Side-chain edits to a minibinder against a methyltransferase

The surface that the binder covered on demethylrebeccamycin-D-glucose O-methyltransferase, from Eubacteriales, was built mostly from helices and loops. It included a methionine-rich helix, a cluster of glutamates, a loop bearing tryptophan, leucine and isoleucine, and several lysines and arginines. The binder, a 73-residue minibinder, lay against it with two helices. All structures and binding effects described here were inferred by computation, and none was measured.

Target sequence: MNKFFQNTCKPQGAVGKLMVTMMNKGHAGLAGWGLSHLALRDGMDILDIGCGGGANLAAMLLAAPQINAVGMDYSSVSVEKSRQTNNAAVRAGRCRIIQGDASALPFEGNSFDLITAFETVYFWPELDSCFRQVCHTLRTGGIFLICNEESDPENDRWSKLIQGMTIYSGEDLKDRLEKAGFADVSYEYEEKRHWLCITAKKA

Starting binder sequence: GGKEEIERAYEIKEEILDAIEDVVEVIFKKMMEIADISGDEEVRLQIRAAQMDLWRFHRGVEEFLDEIIDSLK

Predicted starting complex, target first:
């Protein structure tokens, strides 16, 4: 099964090249905007929850060469792809990719300076509990960042098509993060596309 | 003039994006039928990943067209 999906995810021909080009553009725009909200520094320990194929991990590792990163994804296929994408950092001992999910973070408290979630919060079960686990897993002064393309719960264009997808407003996420124990919760909507970036601090 | 042309360009953009959504809706529903038949959680996750890739494609088309329309202003 996994080999079938791996093979069919490599588009071919002129249409396939167009699809890859547009997908890359869609990814880079949102991810670049989200990452611009971070002050990445050498010595940080970072967790990316729902790391997918590892592109955002790679960008963060490149931004500061002494970052230590953990990527986590529920999909074993994504874990393997992310290890390939970040192979040099993995071999250097600066990056680990593990299988897991936000509902059961396999880390001790106070483990990370930064935890990120790009386009994954839509799928987290028991969101309030997940946020409490993220808060516990962060160090004091640590930051949690959520970056989502869709932030209007009344816009069901994609959520009606993608099973298990819940759209959250910045206001709702802020309230939930505050109740989970975060301080300094702040969010921004991107002007043209209403992308959401929200940051929260462990006090 | 130019204002009407820019408004028409935004209408065409929405028509393109809506057409993509219509096709994708059929694909996503059929993919979910296959996922339900399989009963395999890894199959579900890969189908969801493919759905998110199609959403990225839609976003990329939107951004591309926005850049073109912005250049007309």
């Amino acid at each position: 099964m996994n080999k079938f999906f791996q093979n069919t995810c490599k588009p071919q021909g002129a249409v396939g090249k167009l699809m890859v080009t547009m997908m890359n553009k869609g990814h880079a725009g949102l991810a670049g905007w989200g990452l611009s909200h971070l002050a990445l520094r050498d010595g940080m320990d970072i967790l990316d929850i729902g790391c997918g194929g590892g592109a955002n991990l790679a960008a963060m590792l490149l931004a500061a060469p002494q970052i230590n990163a953990v990527g986590m994804d529920y999909s074993s296929v994504s874990v393997e792809k992310s290890r390939q994408t970040n192979n040099a950092a993995v071999r250097a001992g600066r990056c680990r990719i593990i299988q897991g999910d936000a509902s059961a973070l396999p880390f001790e408290g106070n483990s990370f300076d930064l935890i990120t979630a790009f386009e994954t919060v839509y799928f987290w079960p028991e969101l309030d509990s997940c946020f409490r686990q993220v808060c516990h897993t962060l160090r004091t002064g640590g930051i949690f960042l959520i970056c989502n393309e869709e932030s209007d719960p009344e816009n069901d264009r994609w959520s009606k098509l993608i099973q298990g997808m819940t759209i959250y407003s910045g206001e709702d996420l802020k309230d939930r993060l505050e109740k989970a124990g975060f301080a300094d919760v702040s969010y921004e909507y991107e002007e043209k596309r209403h992308w959401l970036c929200i940051t929260a601090k462990k006090a | 003039g130019g204002k009407e042309e820019i408004e028409r360009a935004y209408e065409i953009k929405e028509e393109i994006l809506d057409a993509i959504e219509d096709v994708v809706e059929v694909i996503f529903k059929k993919m979910m039928e296959i996922a339900d038949i399989s009963g395999d959680e890894e199959v579900r996750l890969q189908i969801r990943a493919a759905q998110m890739d199609l959403w990225r494609f839609h976003r990329g088309v939107e951004e591309f067209l926005d850049e073109i329309i912005d250049s007309l202003k």

Each step changed the working design, meaning the best design up to that point, and was judged against it. Edits always refer to binder residues.

The first step, M52H, replaced a methionine on the binder's second helix that rested against the target's Phe123 and Ile162. The variant was predicted to bind more weakly and was set aside. The complex could not be modelled reliably, so it is only a guess that polar histidine suited these nonpolar neighbours poorly.

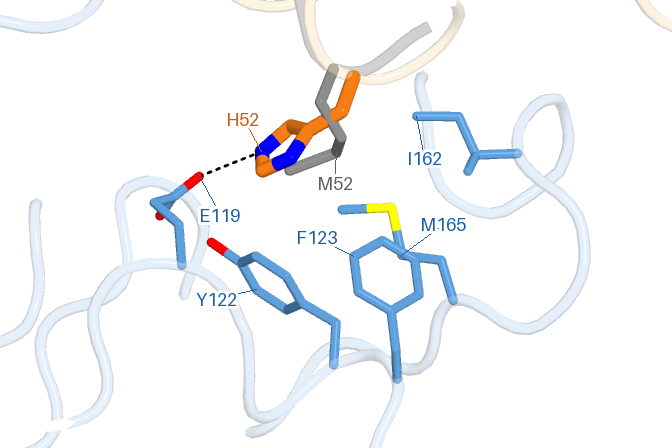
M52H near target Phe123 and Ile162, with the old side chain in gray, the new one in orange and target residues in blue. The close-ups each come from a single predicted structure, whose polar contacts are dashed; the description keeps to bonds found in a majority of the models.

E63D shortened a second-helix glutamate lying against the target's Lys25, Arg193 and Trp195. The edit was predicted to be neutral and was not kept. Aspartate formed a salt bridge with Arg193 but no longer reached Trp195, and binder Arg59 lost some polar contacts, so gains and losses may have cancelled.

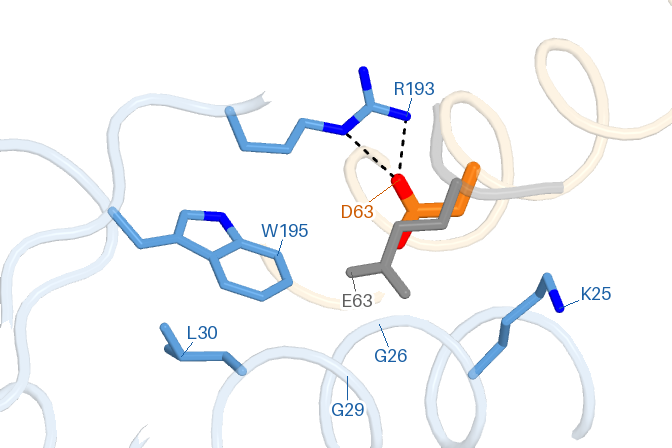
E63D beside target Lys25, Arg193 and Trp195.

Q46H+F64L altered widely separated parts of the second helix. Gln46 had touched the target's Phe5 and Val77 and hydrogen-bonded to Ser75, while Phe64 had leaned on target Met22 and Lys25. The pair came out behind in the prediction and was dropped. Histidine retained only Val77, whereas leucine kept the phenylalanine's partners. Either the lost contacts at position 46 or the smaller side chain at 64 could have been responsible.

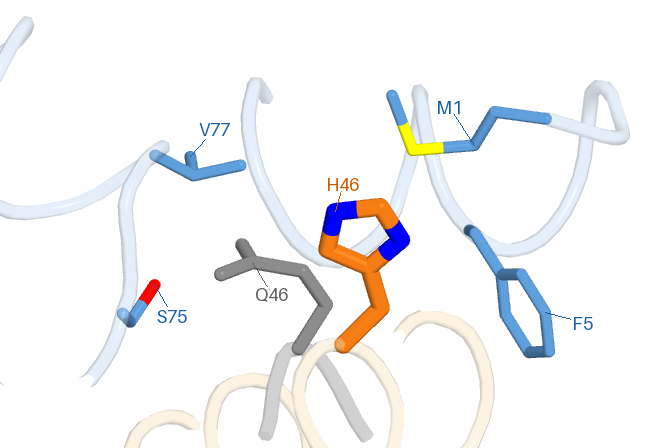
Q46H with target Phe5, Ser75 and Val77.

D53M put methionine in place of a second-helix aspartate that touched the target's Met23. The modelled interaction was essentially unchanged, and Asp53 stayed. Methionine met the same partner, which suggested that a nonpolar side chain had little extra to gain here.

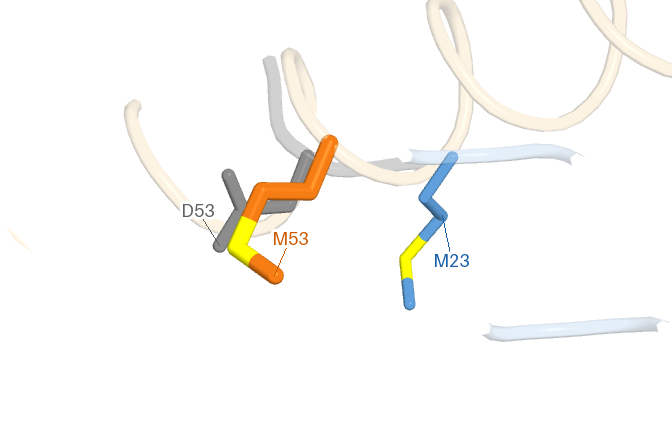
D53M next to target Met23.

V43Q+W55K also fell on the second helix. Val43 had contacted the target's Met1 and Phe5. Trp55 had sat among target Tyr122, Glu149, Glu150, Trp158 and Met165, with a hydrogen bond to Glu149. This variant was predicted to bind far more tightly and became the working design.

Lys55 formed salt bridges with the target's Glu119, Glu149 and Glu150 while still touching Trp158, and Gln43 only grazed Phe5. First-helix contacts shifted too, with binder Phe28 losing its hold on the target's Trp158 loop. A flexible, positive side chain plausibly suited the acidic cluster better than a bulky neutral ring, but neither edit was tried alone, so the gain belonged to the pair.

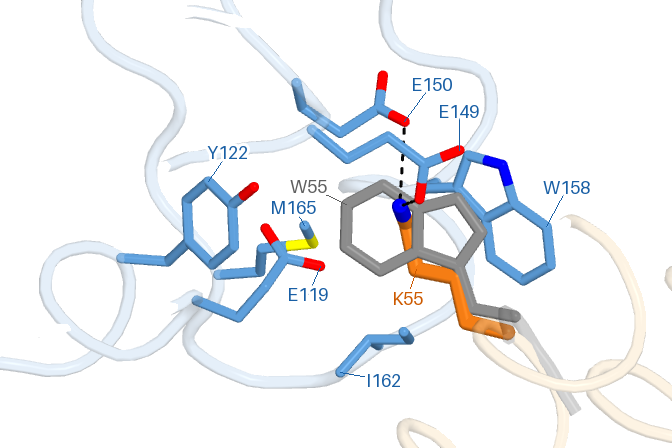
W55K among target Glu119, Glu149, Glu150 and Trp158.

R56Y exchanged the neighbouring arginine, which ran along the target's Met23, Gly26 and His27. The modelled interaction got weaker, so Arg56 remained. Tyrosine touched target His27 and Glu119 but left Met23 and Gly26, and binder Arg59 lost its hydrogen bond to the Gly26 backbone and lay close to the target's like-charged Arg193. These shifts may have been costly in this particular design.

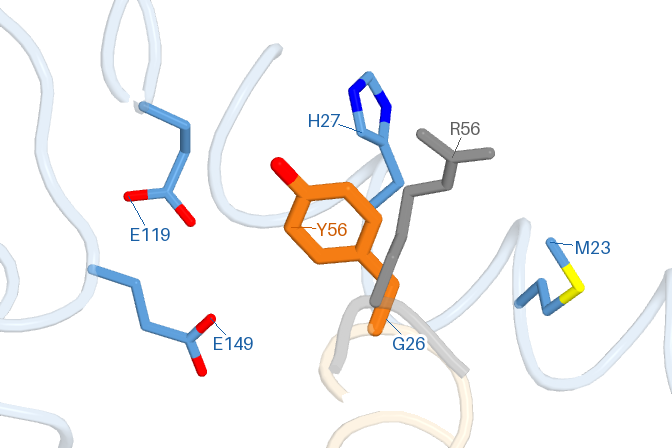
R56Y with target Met23, Gly26, His27 and Glu119.

On the first helix, M32N replaced a methionine in contact with the target's Gln163. It was predicted to be beneficial and was carried forward. Asparagine kept that contact and added a hydrogen bond to the backbone of target Leu161, while binder Phe28 settled back against Trp158, Leu161 and Ile162. The short amide may have helped to seat the helix on this loop, outweighing the loss of some salt bridges to target Arg157.

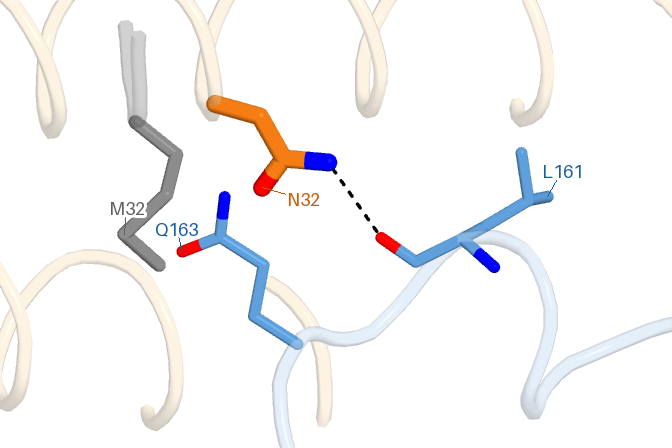
M32N beside target Leu161 and Gln163.

E21F, on the same helix, removed a glutamate that formed a salt bridge with the target's Arg157. The variant came out ahead in the prediction and became the working design. Phenylalanine lay against target Arg157, Trp158 and Leu161. Covering nonpolar surface was probably worth more than the salt bridge, since water competes strongly for exposed charges. The gain came even though binder Lys55 lost its salt bridge to target Glu119.

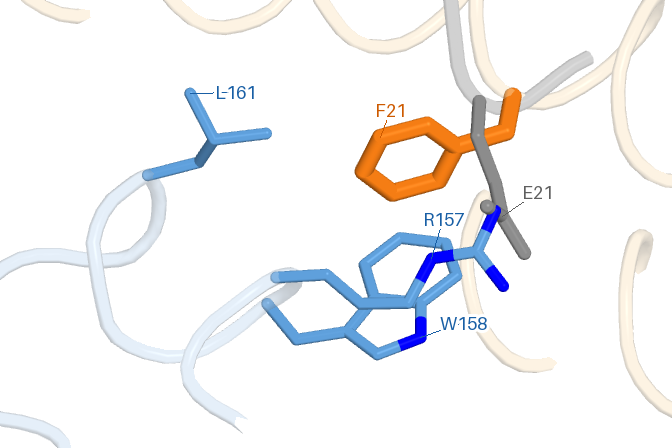
E21F with target Arg157, Trp158 and Leu161.

R59S+E63I returned to the second helix. Arg59 had formed salt bridges with the target's Glu119 and Glu149, hydrogen-bonded to the Gly26 backbone and touched Leu30 and Trp195, while Glu63 had contacted target Lys25 and Trp195. Together the edits were predicted to be neutral, and neither was adopted. Serine hydrogen-bonded to Glu149, isoleucine added contact with target Arg193, and binder Glu62 no longer sat close to the like-charged Glu149. Relief of that repulsion may have offset the arginine's lost contacts.

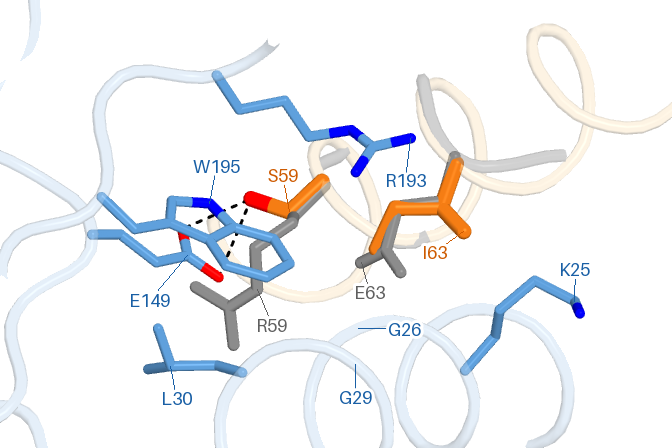
R59S+E63I near target Lys25, Glu149, Arg193 and Trp195.

The next step made E63I alone, replacing the glutamate beside the target's Lys25 and Trp195. Predicted binding stayed about level, and the working design stood. Isoleucine again held those neighbours and added Arg193. This made it unlikely that a large benefit from E63I had masked a large penalty from R59S.

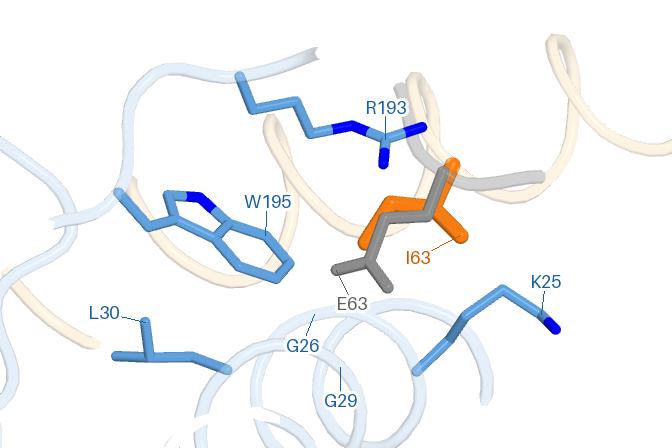
E63I beside target Lys25, Arg193 and Trp195.

N32V substituted valine for the first-helix asparagine that touched the target's Gln163 and bonded to the Leu161 backbone. The edit was predicted to be deleterious, and Asn32 was retained. Valine still met Gln163, but its side chain could not hydrogen-bond, and binder Asp36 also lost its bond to Gln163. Asparagine had now outranked both methionine and valine, which supported a role for its backbone bond.

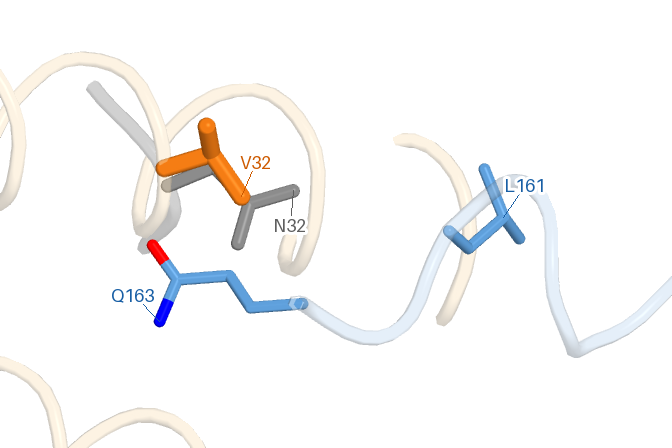
N32V next to target Leu161 and Gln163.

R56Y+E63I replaced both the arginine along the target's Met23, Gly26 and His27 and the glutamate against its Lys25 and Trp195. The combination came out about even in the prediction and was not kept. Tyrosine touched Gly26 and His27, and isoleucine added target Arg193. Binder Arg59 lost several contacts, while binder Glu62 gained a possibly compensating salt bridge to Arg193. Because the working design had changed since R56Y was tried alone, the milder result could not be credited to E63I.

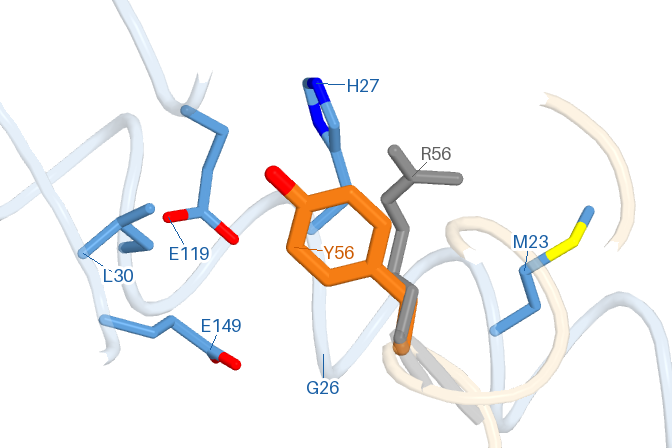
R56Y near target Met23, Gly26 and His27.

E67Q removed the charge from a glutamate, late in the second helix, that formed a salt bridge with the target's Lys25. The modelled interaction got neither stronger nor weaker, so Glu67 stayed. Glutamine hydrogen-bonded to the same lysine, and an uncharged polar partner apparently served about as well.

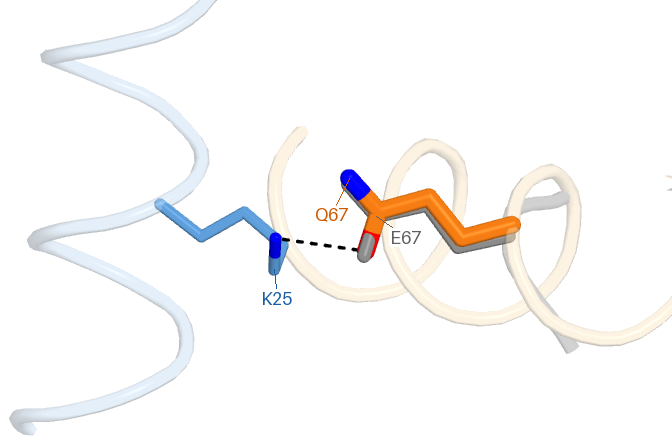
E67Q with target Lys25.

F21Y added a hydroxyl to the first-helix ring resting on the target's Arg157, Trp158 and Leu161. The variant was predicted to bind about as tightly, and Phe21 was kept. Tyrosine preserved those contacts and added a hydrogen bond to the Arg157 backbone. The ring common to both residues therefore seemed to be what mattered.

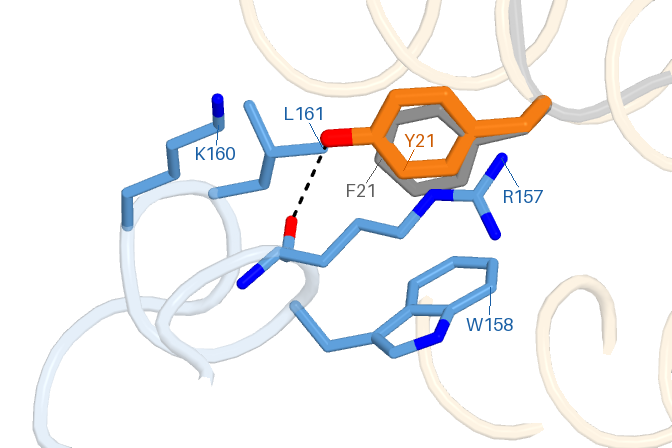
F21Y against target Arg157, Trp158 and Leu161.

R56Y+R59S took two arginines from the second helix. Arg56 had lain along the target's Met23, Gly26 and His27, and Arg59 had reached target Gly26, Leu30, Glu119, Glu149 and Trp195. The prediction showed no clear change, and both arginines stayed. Tyrosine contacted Gly26, His27 and Glu149, and serine hydrogen-bonded to Glu149. Binder Glu63 replaced Glu62 as the like charge near that target glutamate. The contacts did not explain why giving up the salt bridges cost so little.

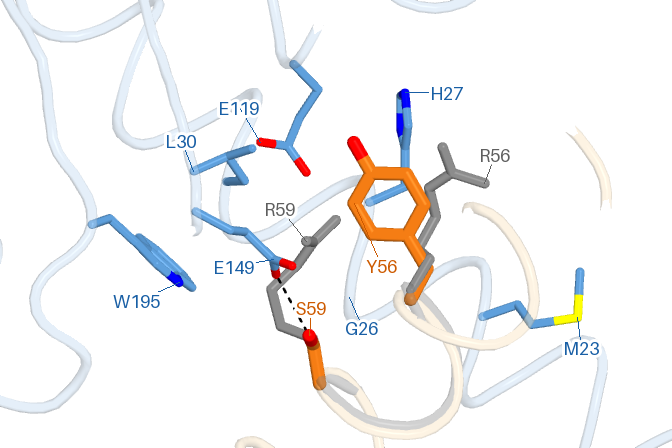
R56Y+R59S among target Gly26, His27, Glu119 and Glu149.

Q51V changed a second-helix glutamine that only brushed the target's Leu161 and Ile162. The variant was predicted to bind more weakly and was discarded. Valine made contact with Ile162, but binder Asn32 lost both its bond to the Leu161 backbone and its contact with Gln163, and binder Phe28 parted from target Trp158. The cost probably lay in this disturbance of the first helix.

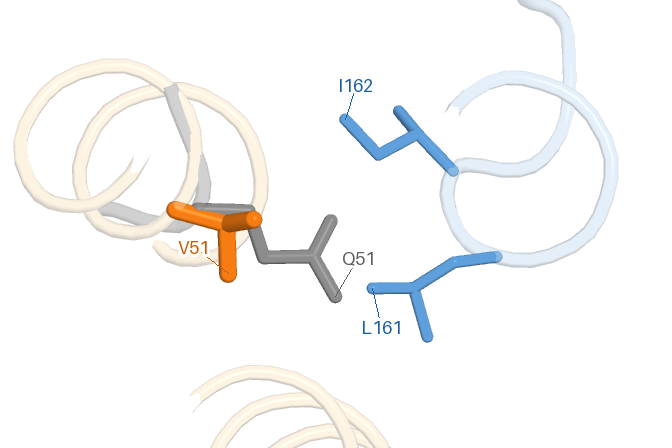
Q51V beside target Leu161 and Ile162.

The best design overall carried E21F+M32N+V43Q+W55K. It was predicted to bind far more tightly than the starting design, and its interface was modelled with confidence.

Final binder sequence: GGKEEIERAYEIKEEILDAIFDVVEVIFKKMNEIADISGDEEQRLQIRAAQMDLKRFHRGVEEFLDEIIDSLK

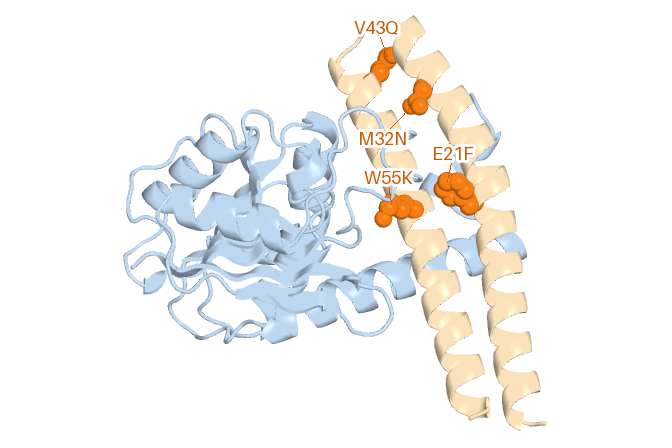
The whole final complex, with the target in pale blue, the binder in pale orange and side chains that differ from the start as orange spheres.

Against the target's loop from Arg157 to Gln163, the predictions favored an aromatic ring at binder position 21, either phenylalanine or tyrosine, and an asparagine at 32 able to bond to the backbone. Facing the target's Glu149 and Glu150, they favored lysine at 55, although it was assessed only together with glutamine at 43. Binder positions 53, 59, 63 and 67 tolerated the replacements tried, with no predicted gain.

The predictions also favored keeping the binder's Met52 against target Phe123 and its Gln51 near the loop. The changes to avoid were histidine at 52, valine at 32 or 51, and the Q46H+F64L pair. Tyrosine at 56 appeared only in variants predicted to be neutral or weaker, which left arginine as the safer choice there.